The target is a STAS/SEC14 domain-containing protein from Phototrophicus methaneseepsis.

Target sequence: MPVKVTRDPELPLLMATLTGEVVVEDIVEIFRRSEELMTPEDDELFRITYVGDAHTTFPEMFKAIQNATLKSGASILDQRIHTIFVGSSTWITFARNAMLQRGLEIPAFENMAMAMEYIHWRLDEATMRKQASKAQ

Starting nanobody, numbered sequentially along the chain: QVQLVESGGGLVQAGGSLRLSCAASGSTSGLLFMGWYRQAPGKQRDFLAVILPNGTTLYADSVKGRFTISRDNAKNTAYLQMNSLKVEDTAVYYCAASRFTPDGEWYWGQGTQVTVSS

Folding the sequences together gives this model.
């Protein structure tokens, strides 16, 4: 099974992994499983999408990804989800640039350690923002 | 509504080169994806290449290094430069484009025949 989605027990963080031959069902599964792992208390979650030695099956891939992304909850366009790519696949470069054309910047990192540093930095910012809001 | 018209197909000897063009007309504002596919008789339609407005490309492994996609945004035109052509490249070549919007609409050309002879 080339896709796995889990939730970190302590951090507001989902982990998705893509390896091997990736088909449309794998992309849909990332979104579907992410939504199952969310709770009503979640208003912001990070989702690391690790892309290992993954490859895709054509020819219908772009149409199917478009439908899944635009119509699914917990997709890359869901405002509750902060997507982060990990890996060096050319699909990461293409996806980032496609989303950038729509005004959405998606961070990408070579490895998990860099991604985790970014997430911790972002969580520290969010904590400071909430504490400042309460002081008012 | 977007109309796509392919041109530049024809007969070419193996090892040769051919350049296809795809002109988009109509309501072309906001087209995100422009790409090329092909279909040989009795086979599925195969993805070849796609390009974004900023020049970012993605290629199928089967044509990487031999085919180059490019795009002229001012003319709403995409090009496919095909080098080192093989008999196996014989197919009808289709242009496709999409805005990547909730309507999910993909536009397709009618295709242009490419025949590679030995």
């Amino acid at each position: 099974m080339p896709v796995k989605v889990t939730r970190d027990p302590e951090l507001p963080l989902l982990m998705a992994t893509l390896t091997g031959e990736v088909v449309v069902e794998d992309i849909v599964e990332i979104f579907r499983r992410s939504e199952e792992l969310m709770t009503p208390e979640d208003d912001e979650l990070f989702r690391i999408t690790y892309v290992g030695d993954a490859h895709t099956t054509f020819p219908e891939m772009f149409k199917a990804i478009q439908n899944a992304t635009l119509k699914s909850g917990a997709s890359i366009l869901d405002q509750r989800i902060h997507t982060i790519f990990v890996g060096s696949s050319t699909w990461i470069t293409f996806a980032r640039n496609a989303m950038l054309q729509r005004g959405l910047e998606i961070p990408a990192f070579e490895n998990m350690a860099m991604a985790m540093e970014y997430i911790h930095w972002r969580l520290d910012e969010a904590t400071m923002r909430k504490q400042a809001s309460k002081a008012q | 509504q977007v109309q796509l018209v392919e041109s530049g197909g024809g007969l070419v000897q193996a090892g040769g080169s051919l350049r296809l063009s795809c002109a988009a007309s109509g309501s072309t504002s906001g087209l995100l994806f422009m790409g090329w596919y092909r279909q040989a008789p009795g086979k599925q339609r195969d993805f070849l290449a796609v390009i974004l407005p900023n020049g970012t490309t993605l290629y199928a492994d089967s044509v990487k290094g031999r085919f180059t996609i490019s795009r002229d945004n001012a003319k709403n035109t995409a090009y496919l430069q095909m080098n080192s052509l093989k008999v196996e490249d014989t197919a009808v070549y289709y242009c496709a484009a999409s805005r990547f919007t909730p309507d999910g609409e993909w536009y397709w050309g009618q295709g242009t025949q490419v025949t590679v002879s030995s």

All structures and outcomes described here are computed predictions that no measurement has verified.

The first trial introduces N54S in the binder's CDR2, and the predicted verdict for binding is a large impairment. N54 hydrogen bonds to target N97 and rests against target Q101, whereas the serine variant cannot be placed on the target with confidence. Serine is also polar, but it may be too short to stand in for the amide.

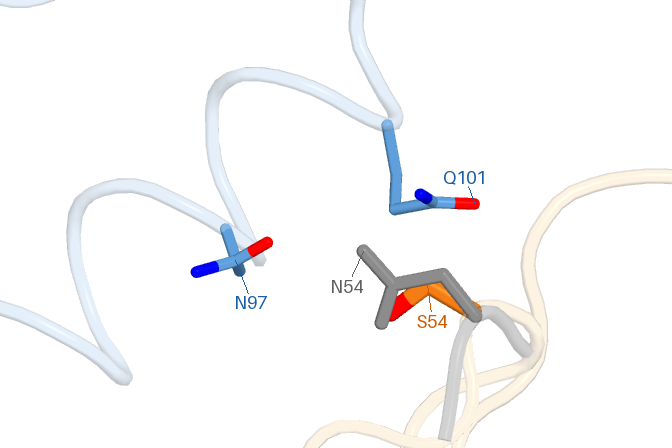
N54S overlaid on the earlier design's pose, with the old side chain in gray, the new one in orange, and target N97 and Q101 in blue. These views use one predicted model apiece and draw its polar contacts as dashes; the discussion ignores those that don't recur across predictions.

Applied to the starting design, S98K in CDR3 is predicted to strongly disfavor binding. The binder's serine makes a hydrogen bond to target Q66, and with lysine no reliable complex emerges. A long, charged side chain is probably hard to accommodate where a small hydroxyl sat.

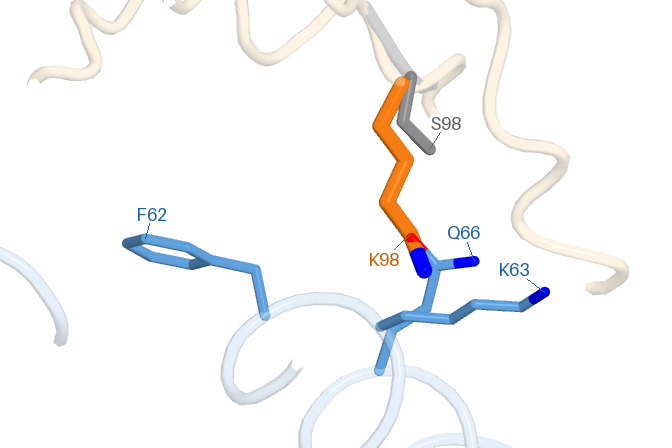
S98K overlaid on the earlier design's pose, with target F62, K63 and Q66.

T56S in CDR2 yields a binder expected to grip the target less firmly than the starting design. Serine keeps the hydrogen bond to target N97 but loses threonine's contact with target F94, which suggests that the missing methyl group does useful packing. Contacts also move elsewhere: binder F47, V50 and L58 leave target F62, while V50 reaches target F58 and the backbone of binder T101 bonds to target Q66.

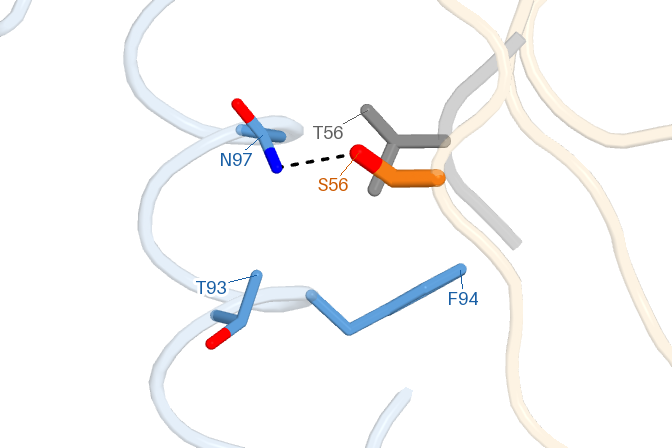
T56S beside target T93, F94 and N97.

If L32Y is introduced in CDR1, modelled binding suffers badly. The binder's leucine lies against target Q101, but the tyrosine variant has no convincing placement. The larger, rigid ring may not fit against this part of the target helix.

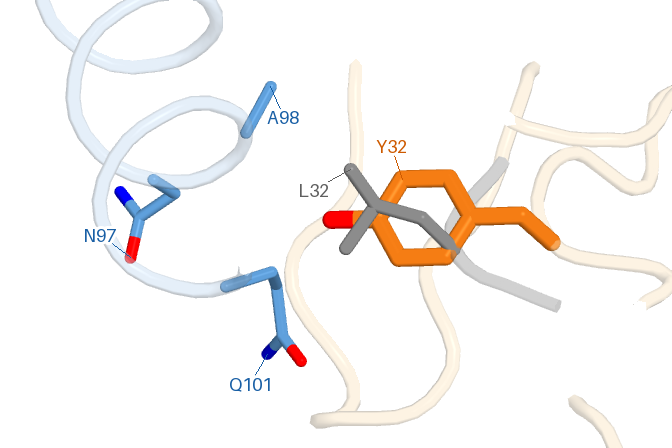
L32Y with target N97, A98 and Q101.

In CDR2, L52Q heavily disfavors predicted binding. Binder L52 sits against target F94, N97 and A98, and glutamine leaves the bound arrangement uncertain. Covering an aromatic ring and an alanine methyl suits leucine, whereas a polar amide would likely give up its water for little return.

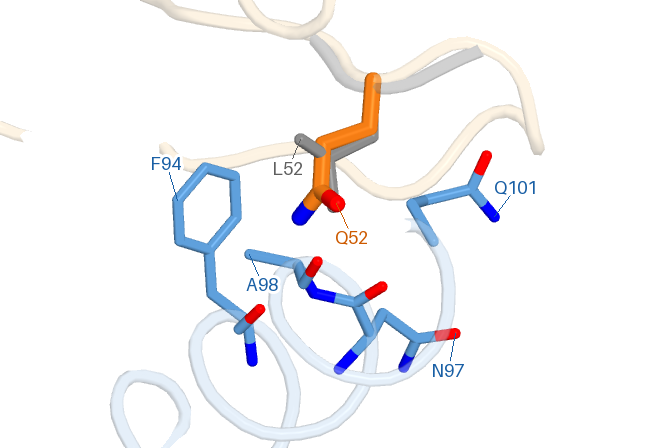
L52Q superimposed on the earlier design's pose, near target F94, N97, A98 and Q101.

L32V in CDR1 yields a binder predicted to hold the target more firmly than the starting design. Valine still touches target Q101, but the nanobody shifts. Binder F33 and S98 now meet target F62, and V50 meets target F58, while binder F47, V50 and L58 give up their contacts with F62. The shorter side chain may let the nanobody settle into a better fit. L32V is carried forward in the best design so far.

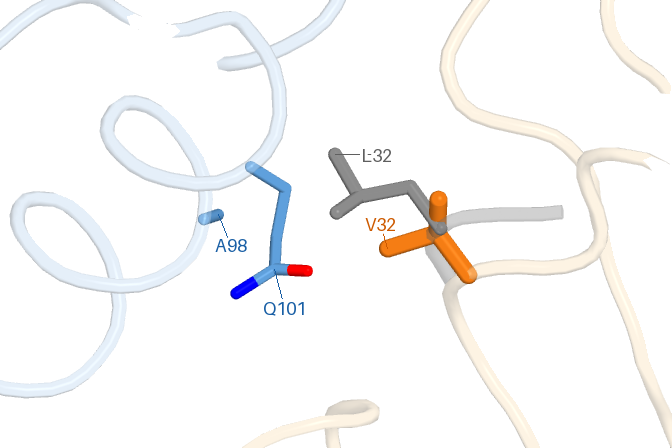
L32V next to target A98 and Q101.

If W106I is added in CDR3, the computed verdict is impairment. In the shifted arrangement, the binder's tryptophan spans target F58 and F62, while isoleucine reaches only F62. Both side chains are hydrophobic, so the breadth of the tryptophan ring is probably what matters.

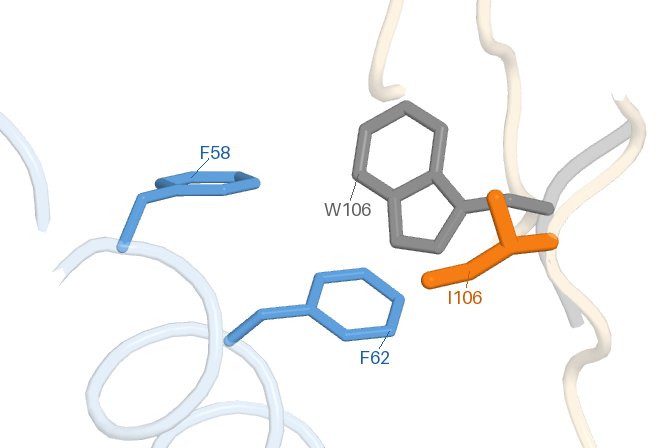
W106I with target F58 and F62.

Applied to the best design so far, L52S is expected to disfavor binding sharply. Binder L52 still covers target F94, N97 and A98, and serine gives no dependable model of the complex. Being small as well as polar, it would likely leave a gap over that patch.

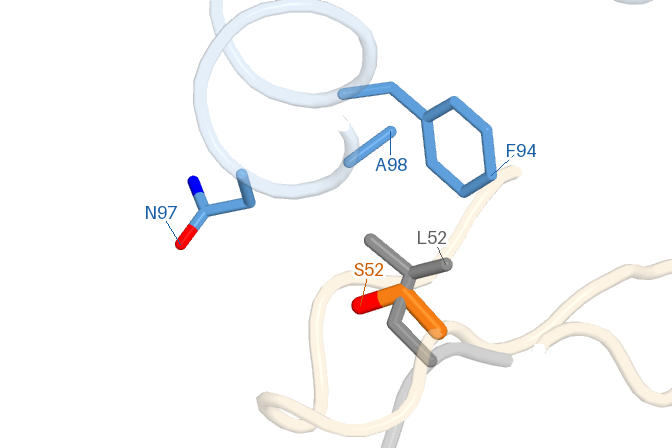
L52S overlaid on the earlier design's pose, with target F94, N97 and A98.

L52F produces a binder whose predicted grip is far weaker than that of the best design so far. Phenylalanine preserves the hydrophobic character facing target F94, N97 and A98, yet the nanobody cannot be positioned reliably. Taken with glutamine and serine, this suggests that the site needs leucine's size and shape as well as its nonpolar surface.

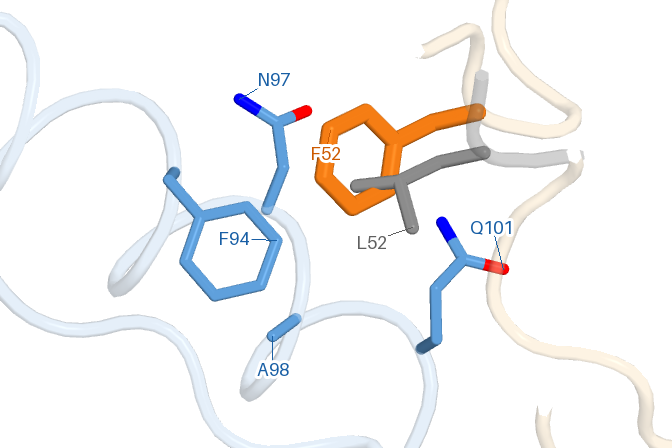
L52F among target F94, N97, A98 and Q101.

With F100Y in CDR3, the prediction is for impaired binding. Either ring nestles among target I65, T69, A98, M99 and R102. Tyrosine adds a hydrogen bond to the backbone of target I65, but the bond from the binder's backbone to target R102 disappears. The new bond may not repay both that loss and the cost of bringing a hydroxyl into a largely nonpolar pocket.

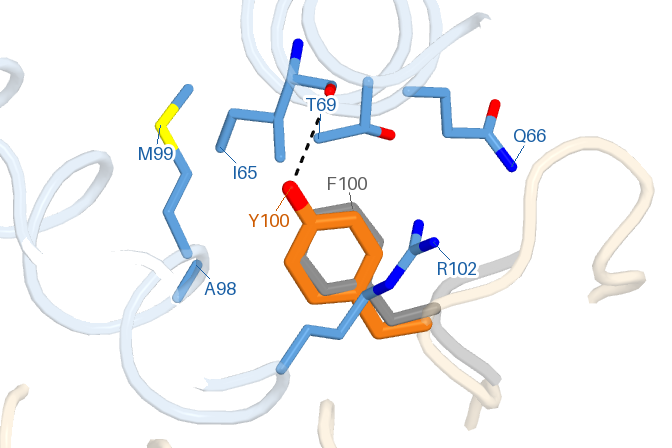
F100Y surrounded by target I65, Q66, T69, A98, M99 and R102.

Made in CDR1 of the best design so far, F33I strongly disfavors modelled binding. Binder F33 bridges two target helices, touching F62 on one and F94 and A98 on the other. With isoleucine there is no trustworthy bound structure, perhaps because a shorter, branched chain cannot span that space as a flat ring does.

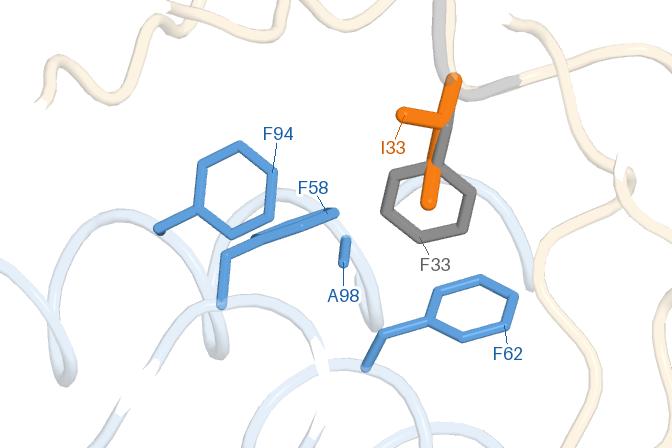
F33I superimposed on the earlier design's pose, with target F58, F62, F94 and A98.

F33Y yields a binder computed to hold on much less firmly than the best design so far. The substitution keeps the ring that met target F62, F94 and A98 and adds only a hydroxyl, but confidence in the complex is lost. There may be neither room nor a hydrogen bond partner for that group.

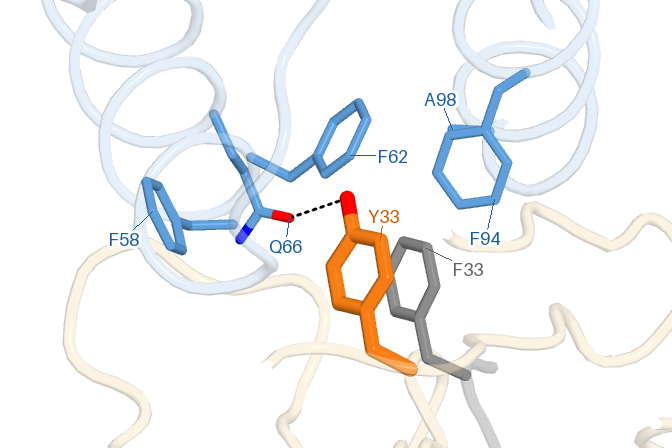
F33Y with target F58, F62, Q66, F94 and A98.

If L58V is introduced in CDR2, the expected result is a large loss of binding. Binder L58 leans on the rings of target W91 and F94, and the valine variant finds no well-defined position. Valine is a carbon shorter and may fall short of those rings. The same substitution helped at binder position 32, so its effect depends on the surroundings.

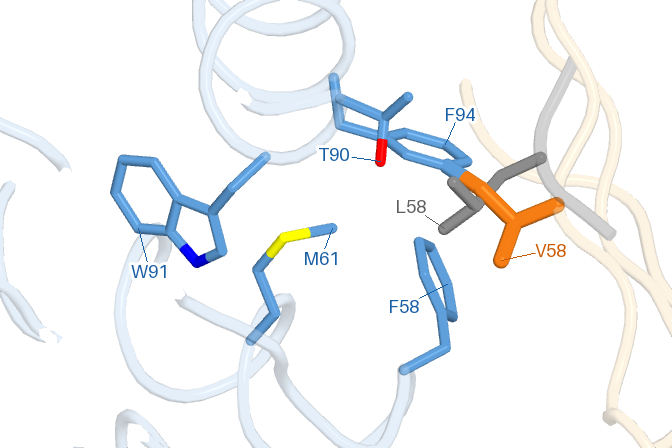
L58V near target F58, M61, T90, W91 and F94.

Applied to the best design so far, F33V greatly disfavors predicted binding. It replaces the ring lying between target F62, F94 and A98 with a small branched group, and no credible complex results. With isoleucine and tyrosine also faring poorly, the position appears to need a side chain that is both aromatic and fully nonpolar.

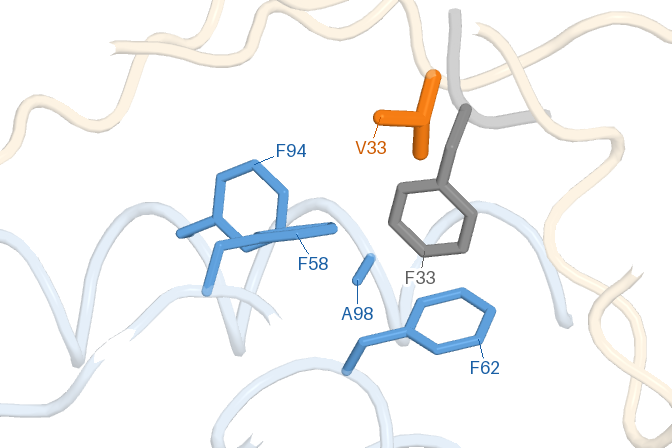
F33V beside target F58, F62, F94 and A98.

L58P gives a binder with a far looser modelled grip than the best design so far. Where leucine met target W91 and F94, proline leaves the whole placement in doubt. It probably shares valine's lack of reach, and its constrained backbone, which has no amide hydrogen, could also distort this strand of the binder.

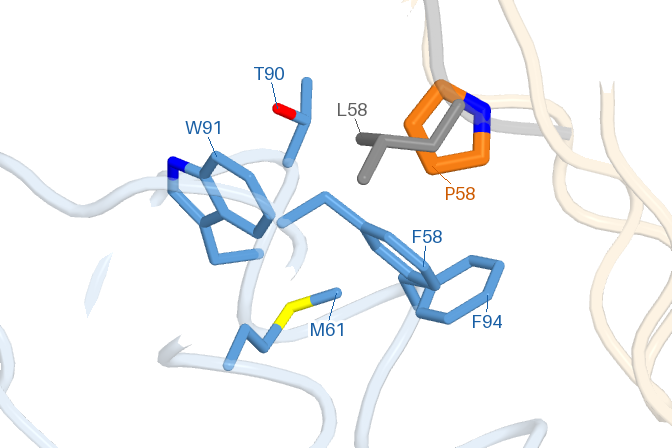
L58P overlaid on the earlier design's pose, with target F58, M61, T90, W91 and F94.

When S98I is introduced in CDR3, the predicted verdict is severe impairment. Binder S98 now lies against target F62, so a hydrophobic replacement might seem suitable, but the isoleucine variant cannot be seated with confidence. Since lysine also did badly before the shift, limited space is a likelier explanation than charge alone.

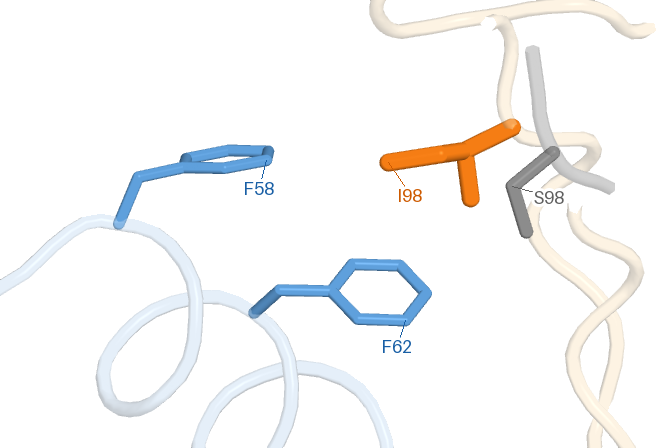
S98I with target F58 and F62.

Applied to the best design so far, G104A in CDR3 is predicted to favor binding. Glycine and alanine both hydrogen bond to target Q66 through their backbone, so the contacts do not explain the gain. One possibility is that alanine, being less flexible, helps hold the loop in its bound shape. G104A is carried forward alongside L32V.

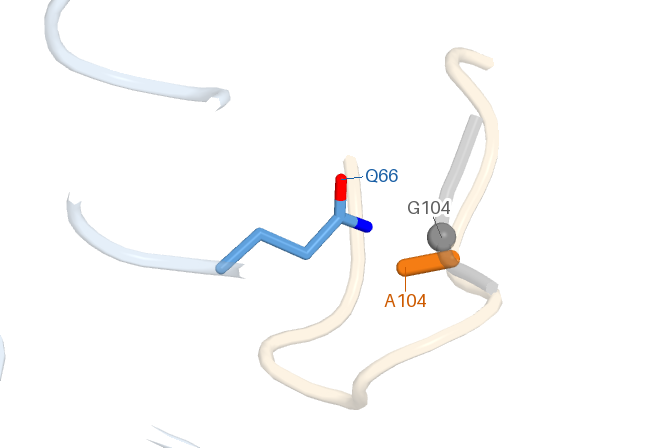
G104A next to target Q66.

P102L in CDR3 yields a binder expected to grip less firmly than the best design so far. Binder P102 touches target L70 and hydrogen bonds through its backbone to target Q66. Leucine keeps the L70 contact and reaches target K71, but loses that bond. Proline's rigidity may help aim the backbone at Q66, and the extra packing does not seem to compensate.

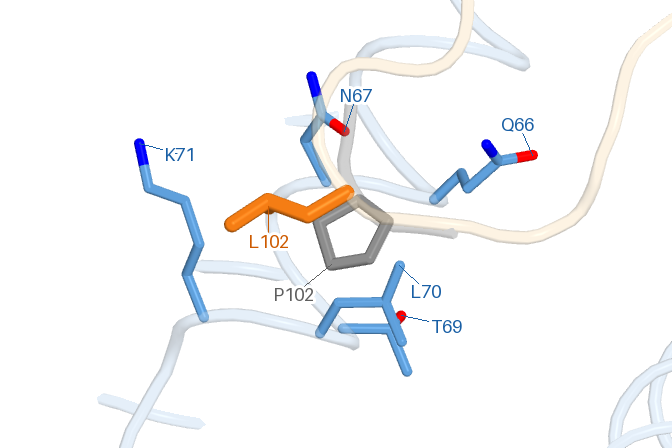
P102L with target Q66, N67, T69, L70 and K71.

The best design overall carries L32V and G104A. Its predicted binding is far better than that of the starting design, and its interface is modelled with moderate confidence.

Final sequence: QVQLVESGGGLVQAGGSLRLSCAASGSTSGLVFMGWYRQAPGKQRDFLAVILPNGTTLYADSVKGRFTISRDNAKNTAYLQMNSLKVEDTAVYYCAASRFTPDAEWYWGQGTQVTVSS

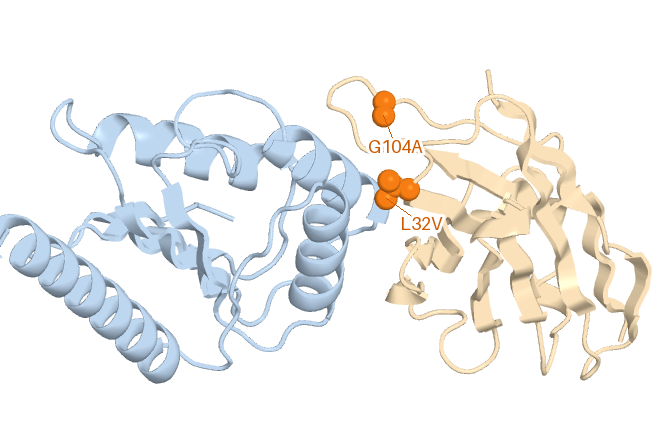
The whole final complex, with the target in pale blue, the binder in pale orange, and the side chains changed by L32V and G104A as orange spheres.

The predictions favor a binder that covers this target's helical face with closely fitted nonpolar side chains. Binder F33 bridges target F62, F94 and A98, while binder L52 covers target F94, N97 and A98, and binder L58 reaches target W91 and F94. Every replacement tried at these three positions carries a large predicted cost, even the conservative ones. In CDR3, a broad tryptophan is preferred at 106 to span target F58 and F62, and phenylalanine is preferred over tyrosine at 100, in the pocket around target I65 and M99.

Around that core, the favored design makes hydrogen bonds from asparagine at 54 and threonine at 56 to target N97, and from the CDR3 backbone to target Q66 and R102. Proline at binder position 102 and alanine at 104 suit that loop, possibly by limiting its motion. Compact residues do best at two other binder positions, valine at 32 and serine at 98. The changes to avoid, according to the predictions, are extra bulk at those two sites, polar groups in the nonpolar core, and shortening the side chains that reach the target's aromatic rings or its N97.